Student: The target is a cell wall-binding protein from Enterobacterales: MKSYSILTVILTTFLLTACNSEPSEKDIYSALSKWMGSQLTSVNKVDCTKESDKSYKCNVVMDISGSKQAASIKILKTDDGWQFVGN

The starting binder is a nanobody, numbered sequentially along its chain: EVQLVESGGGLVQPGRSLTLSCAASGFTASDKPMGWYRQAPGKQRELVAAIGYRATMYADSVKGRFTISRDNAKNSIYLQMNSLRPEDTALYYCALIPFYSLVTNTDNYDYWGQGTQVTVSS

In silico complex, binder last:
């Protein structure tokens, strides 16, 4: 009896490495900082929901000059990294 | 007591250029997002261009013709308008954009200039 599961596992593992990833908390901070500069002191990522191949809607809590603000933001993956494109 | 004062509007012929200026005063906040909006008679106010810390946005109708810029030392933004067309005729407003706001949704904007008229006509 020959094992076919070794080949299947290898193929499955290789195919799974091509998935897109949602933005990290660091990616969200970087994108928002392009608009807010140093006034954005931190970001906490609550969650993200995929809207299209390169765009996500993310719920976040921002610290803006010591004041915390919850928001839902839209973020787009571009060739130059993640970009804030609205809420 | 933030104040925004636009200048540089006027009457020009099609194909000519104008530069709009917006001087901000009051609370000093370099790096704040700011933008230019316009409203033609009978139309809704629309985004023309916006500038954040290291990002800019342009309406499709003005890309390649208009350039937004900022001088943080003067707390001012500018709109260079080249190759002006009759459809660019509008009242142009300067605004502060709340840090987390969508630049096209102005419902929560508290600070606007009085506007400067740009008329493009023969």
């Amino acid at each position: 009896m020959k094992s076919y599961s070794i080949l299947t596992v290898i193929l499955t593992t290789f195919l799974l490495t091509a998935c897109n990833s949602e933005p990290s908390e660091k990616d969200i901070y970087s994108a928002l900082s392009k608009w807010m500069g140093s006034q954005l002191t931190s970001v906490n990522k609550v969650d993200c929901t995929k809207e299209s191949d390169k765009s996500y809607k993310c719920n976040v809590v921002m610290d803006i000059s010591g004041s915390k603000q919850a928001a839902s933001i839209k973020i787009l993956k571009t060739d130059d990294g993640w970009q804030f494109v609205g809420n | 007591e933030v104040q925004l004062v636009e200048s540089g509007g006027g009457l020009v012929q099609p194909g000519r250029s104008l530069t709009l200026s917006c001087a901000a005063s009051g609370f000093t906040a370099s790096d704040k997002p700011m933008g230019w909006y316009r409203q033609a008679p009978g139309k809704q106010r629309e985004l023309v261009a916006a500038i954040g810390y290291r990002a800019t946005m342009y309406a499709d109708s003005v890309k390649g013709r208009f350039t937004i810029s900022r001088d943080n030392a003067k707390n001012s933004i500018y709109l260079q308008m080249n190759s002006l067309r009759p459809e660019d005729t509008a009242l142009y407003y300067c605004a502060l954009i709340p840090f987390y706001s969508l630049v096209t949704n102005t419902d929560n904007y508290d600070y606007w200039g009085q506007g400067t008229q740009v008329t493009v006509s023969s």

How does it sit?

Tutor: Every structure here is modeled, so every binding effect is a prediction. Binder P33 in CDR1, A50 and M57 in CDR2, and V103 in CDR3 gather around target W35. The CDR2 backbone hydrogen-bonds to that of target K34 and W35, both in a helix, while CDR3 also reaches target Q39, Q69, G86 and N87.

Student: In CDR3, F99 rests against target Q39. Could F99I boost affinity?

Tutor: No, predicted binding stays about level, so the starting design remains the current lead. Isoleucine meets target M36 and I64 instead, apparently an even trade.

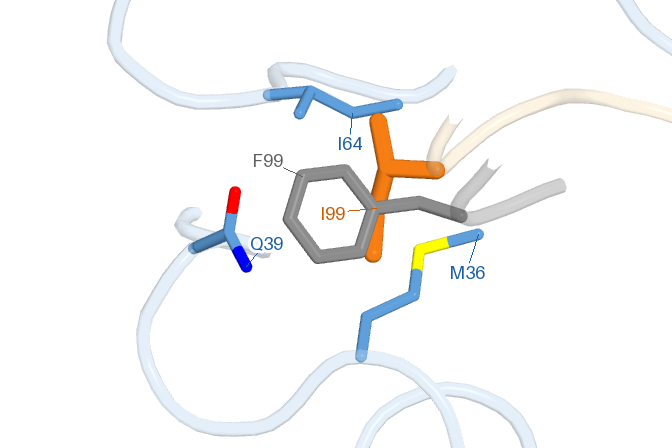
F99I near target M36, Q39 and I64, with the old side chain gray, the new one orange and the target blue. Dashes in these pictures mark polar contacts in a single prediction; the text counts only contacts that most of the models share.

Student: Binder Y100 touches target Q69, V103 touches target W35, and S101 has no stable partner. If I introduce Y100M/S101N/V103I, does binding go down?

Tutor: No, predicted binding rises sharply, making this the current lead. M100 nestles against target W35, M36 and F84. N101 meets target A71 and makes a backbone hydrogen bond to target N87, while I103 stays on W35. Flexible, nonpolar methionine plausibly suits that greasy patch, but no single edit can take the credit.

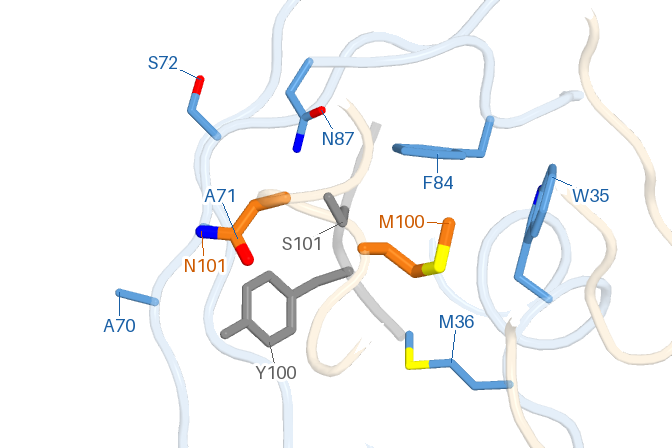
Y100M/S101N near target W35, M36, A71, F84 and N87.

Student: Binder R54 lies against target K34, their backbones hydrogen-bonded, and F99 now touches target I64 and Q69. Does the R54W/F99L variant bind more tightly than the current lead?

Tutor: No, it is predicted to bind far less tightly. No reliable pose emerges, so contacts cannot explain the loss.

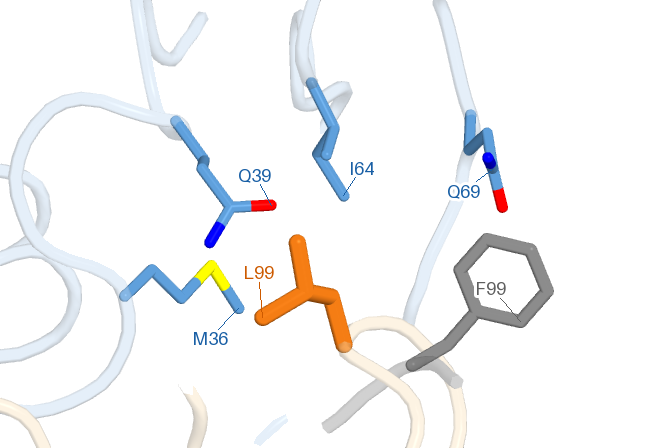
F99L near target M36, Q39, I64 and Q69.

Student: I51 in CDR2 only grazes target W35. Could I51R strengthen binding?

Tutor: No, it is expected to weaken it greatly. Arginine also just grazes W35, but binder M100 loses target W35 and M36. A long, charged side chain here may disturb the neighboring loops.

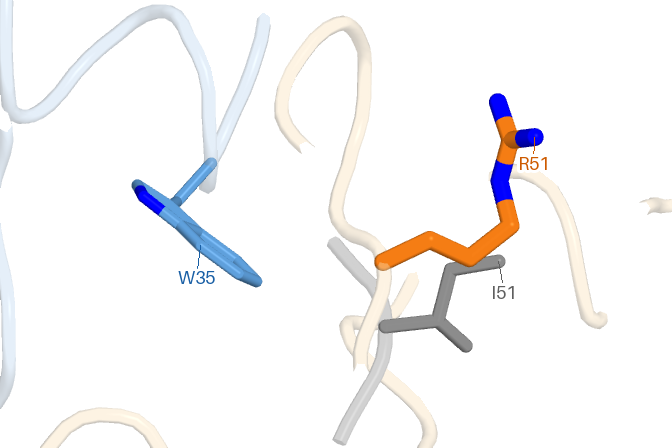
I51R beside target W35.

Student: Binder G52 brushes target K34 and W35, while Y53 bonds to their backbone and leans on target G37. With G52I/Y53L, does binding drop?

Tutor: Yes, steeply in the prediction, and the pose becomes uncertain. Glycine has no side chain, so replacing it may crowd the helix, though Y53L could also contribute.

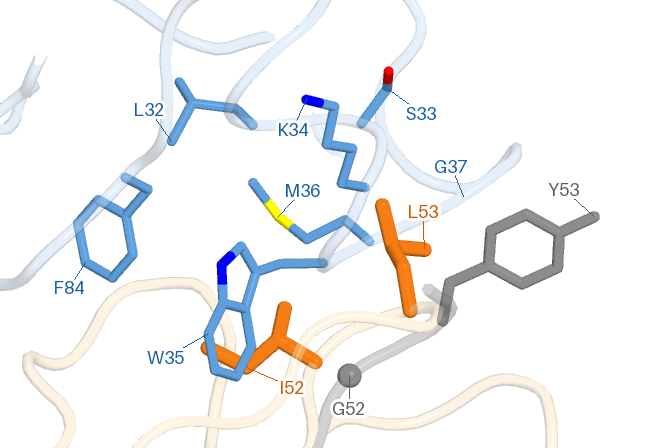
G52I/Y53L laid onto the earlier pose, near target K34, W35 and G37.

Student: Back at the contact with target K34, does R54Y alone bind more tightly?

Tutor: No, far less tightly, as modeled. Tyrosine keeps both the backbone bond and the packing, yet binder M57 loses target F84 and binder N101 loses target A71. Arginine may help position the binder indirectly.

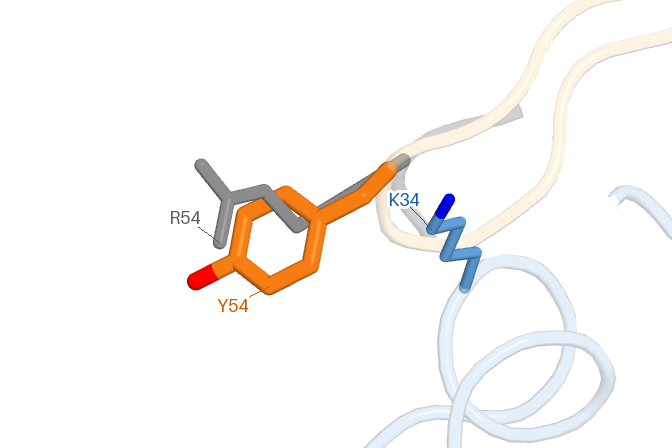
R54Y beside target K34.

Student: Binder F99 touches target I64 and Q69, and N101 engages target A71 and N87. Could F99E/N101D boost affinity?

Tutor: No, computed affinity falls a long way. E99 merely skims target Q39 and I64, and D101 holds no lasting contact. Two negative charges probably fit poorly against this largely nonpolar surface.

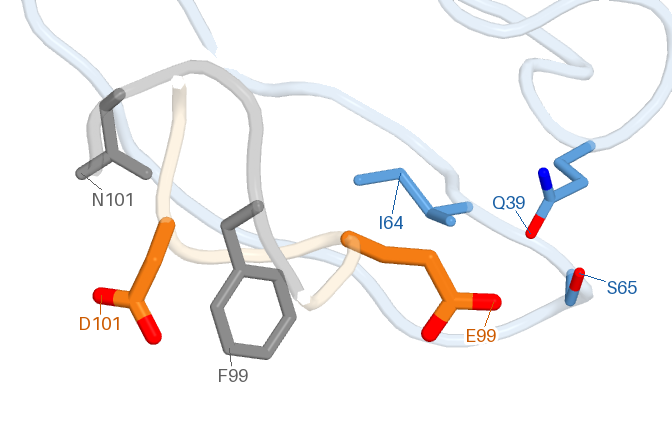
F99E/N101D near target Q39, I64 and S65, with the old binder laid onto the new pose.

Student: Binder I51 grazes target W35, Y53 bonds to the helix backbone, and M100 sits against target W35, M36 and F84. If I introduce I51L/Y53L/M100L, does binding go down?

Tutor: Yes, predicted binding drops heavily, with no dependable pose. Leucine is hydrophobic too, so shape may matter, but the responsible edit is unclear.

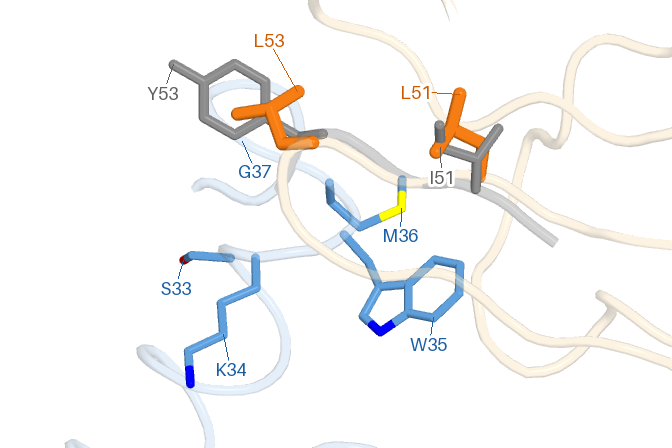
I51L/Y53L near target K34, W35, M36 and G37.

Student: Binder G52 skims target K34 and W35, and R54 bonds to K34. Does G52W/R54E bind more tightly than the current lead?

Tutor: No, it is predicted to be much weaker and cannot be placed with confidence. Tryptophan's bulk, the charge reversal or both could disrupt the backbone pairing.

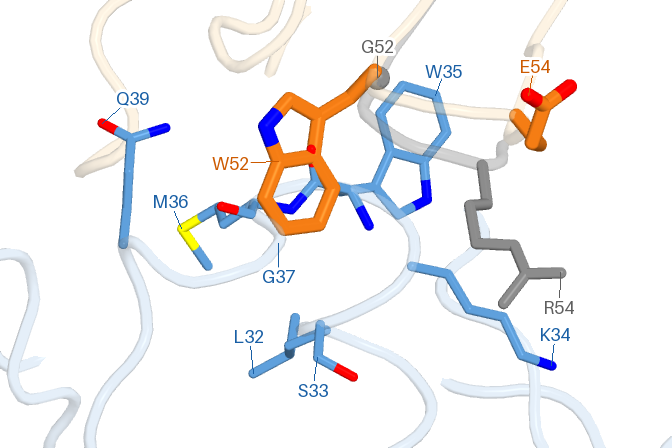
G52W/R54E laid onto the earlier pose, near target K34, W35 and M36.

Student: Binder P33 now only brushes target W35, M36 and Q39, and T106 in CDR3 has no steady partner. Could P33I/T106S improve binding?

Tutor: Yes, predicted binding improves, and this becomes the current lead. I33 presses on target W35 and the pose shifts. Binder F99 gains target L32, W35 and M36, while binder M100 gives up the latter two. The branched isoleucine may encourage this repacking, although T106S is not ruled out.

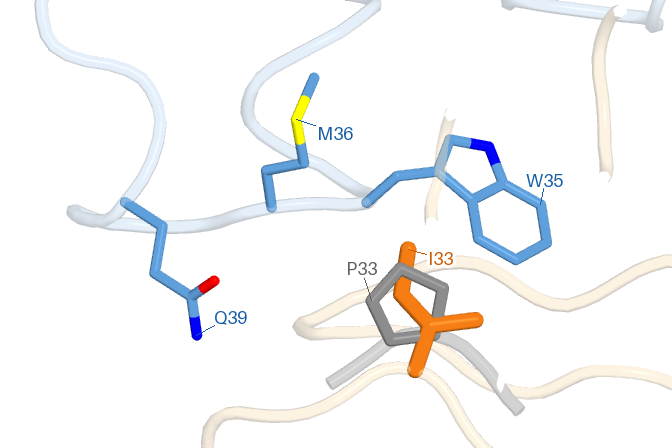
P33I near target W35, M36 and Q39.

Student: Binder F99 now sits among target L32, W35, M36, M62 and F84. So with F99V, does binding go down?

Tutor: Yes, it is predicted to drop. Valine reaches only target M36 and I64, and is probably too small to fill the ring's place. F99I was tolerated earlier, but that was before the ring occupied this patch.

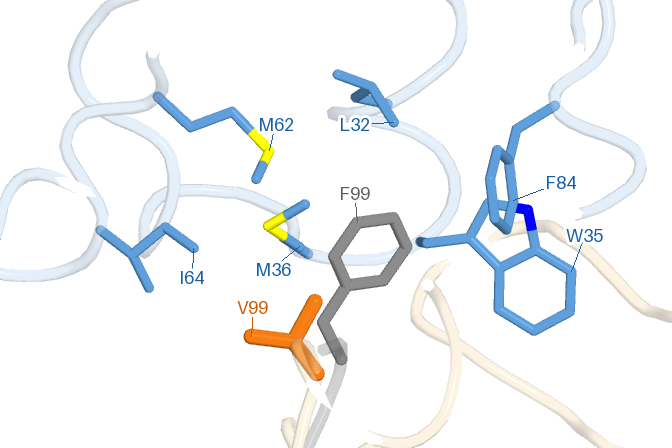
F99V near target L32, W35, M36, M62, I64 and F84.

Student: N105, D107 and N108 in CDR3 make no lasting target contact. Does N105G/D107E/N108E bind more tightly?

Tutor: No, about as tightly in the prediction, so the current lead stays. The replacements find no stable partners either, which probably explains the tolerance.

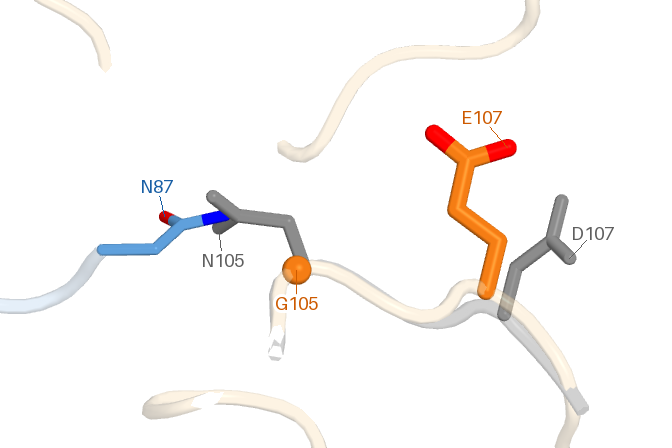
N105G/D107E near target N87.

Student: D110, also in CDR3, likewise lacks a steady contact. Could D110N boost affinity?

Tutor: Yes, computed affinity rises, and this variant becomes the current lead. N110 has no stable target contact either, so contacts do not explain the gain. Removing a negative charge might affect the loop's shape or overall electrostatics.

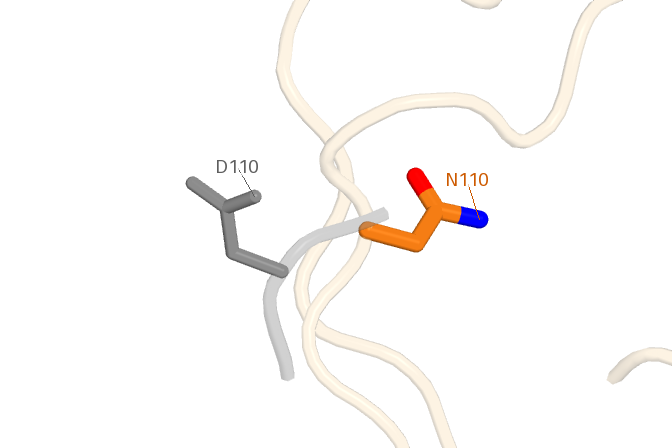
D110N, with the old binder laid onto the new pose and no target residue close enough to draw.

Student: Binder K32 lightly touches target Q39, G52 skims target K34 and W35, and T56 grazes that same tryptophan. If I introduce K32F/G52L/T56G, does binding fall?

Tutor: Yes, predicted binding falls sharply, leaving no trustworthy pose. Crowding at position 52 is again plausible, though that glycine has only been replaced alongside other edits.

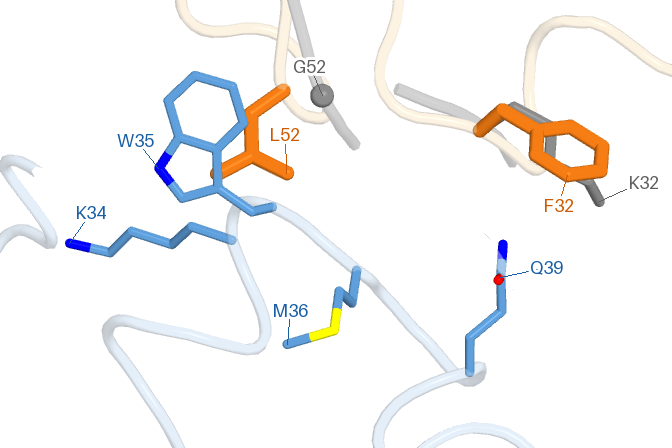
K32F/G52L laid onto the earlier pose, near target K34, W35, M36 and Q39.

Student: Binder F99 fills the hydrophobic patch, and I103 lies on target strand residues A71, I73 and F84. Does F99R/I103L bind more tightly?

Tutor: No, far less tightly by prediction, and without a convincing pose. Burying arginine's charge would probably be costly, though leucine's different branching may also matter.

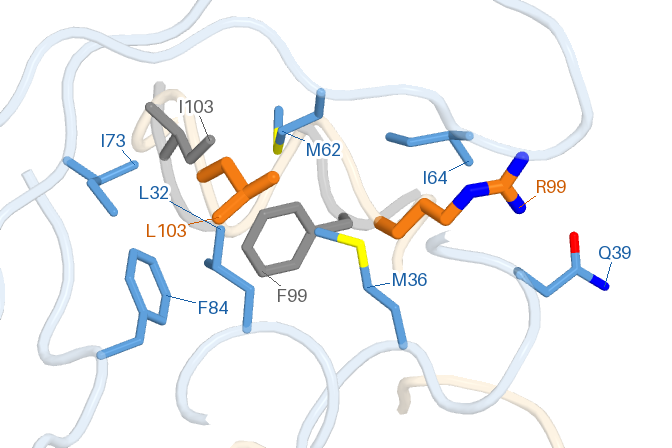
F99R/I103L near target L32, M36, M62, I73 and F84.

Student: Binder R54 bonds to target K34, M57 touches target W35 and F84, and I103 covers those strand residues. Could R54Q/M57W/I103F strengthen binding?

Tutor: No, modeled binding is much weaker. Q54 keeps the backbone bond and F103 adds target L32 and M62, but W57 loses target F84 and the pose shifts. The larger rings may push the binder out of place, or losing arginine may hurt. Extra contacts need not mean a better fit.

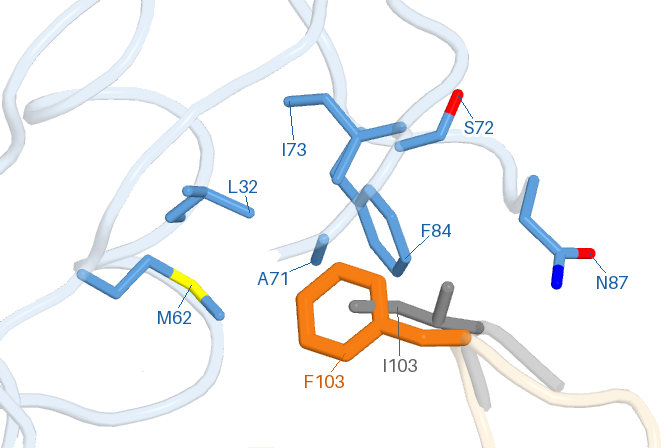
I103F near target L32, M62, A71, I73 and F84.

Student: A50 in CDR2 rests on target W35. With A50L, does binding go down?

Tutor: Yes, a large drop is predicted. Leucine still touches W35, but binder M57 loses target F84, suggesting that the extra bulk displaces its neighbors.

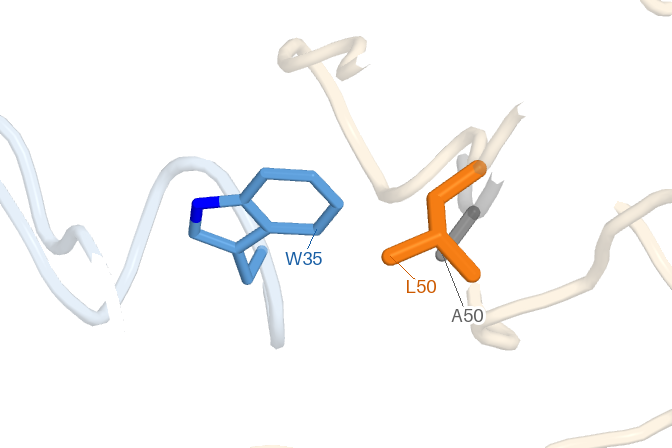
A50L beside target W35.

Student: Which design comes out best overall?

Tutor: The one carrying P33I/Y100M/S101N/V103I/T106S/D110N. It is predicted to bind far better than the start, with a confidently modeled interface.

Its sequence is: EVQLVESGGGLVQPGRSLTLSCAASGFTASDKIMGWYRQAPGKQRELVAAIGYRATMYADSVKGRFTISRDNAKNSIYLQMNSLRPEDTALYYCALIPFMNLITNSDNYNYWGQGTQVTVSS

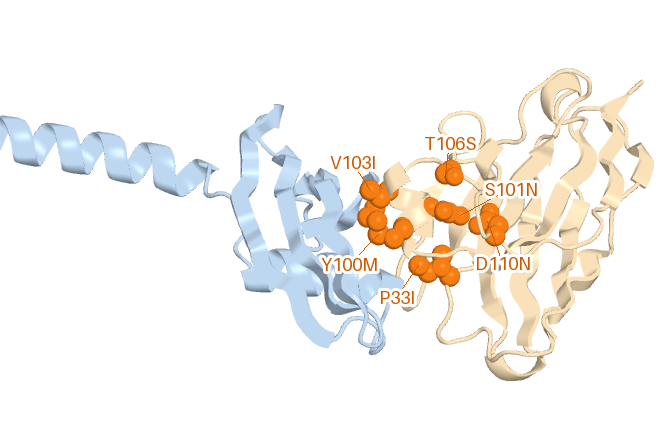
The final complex, with the target pale blue, the binder pale orange and side chains that differ from the start as orange spheres.

Student: What does this target want from a binder?

Tutor: The predictions favor snug nonpolar packing around target W35, supplied by binder I33, A50, A55, M57, F99 and L102. In the final pose, they favor phenylalanine at 99 against target L32, W35, M36, M62 and F84, with isoleucine at 103 on the strands. Backbone hydrogen bonds join binder Y53, R54 and A55 to the helix, and binder D31 to target Q39.

They also favor small alanine at 50, isoleucine at 51, arginine at 54, asparagine over aspartate at 110 and, less certainly, glycine at 52 and tyrosine at 53. They argue against adding bulk in CDR2, shrinking the seated F99 and, probably, putting either charge into the hydrophobic patch.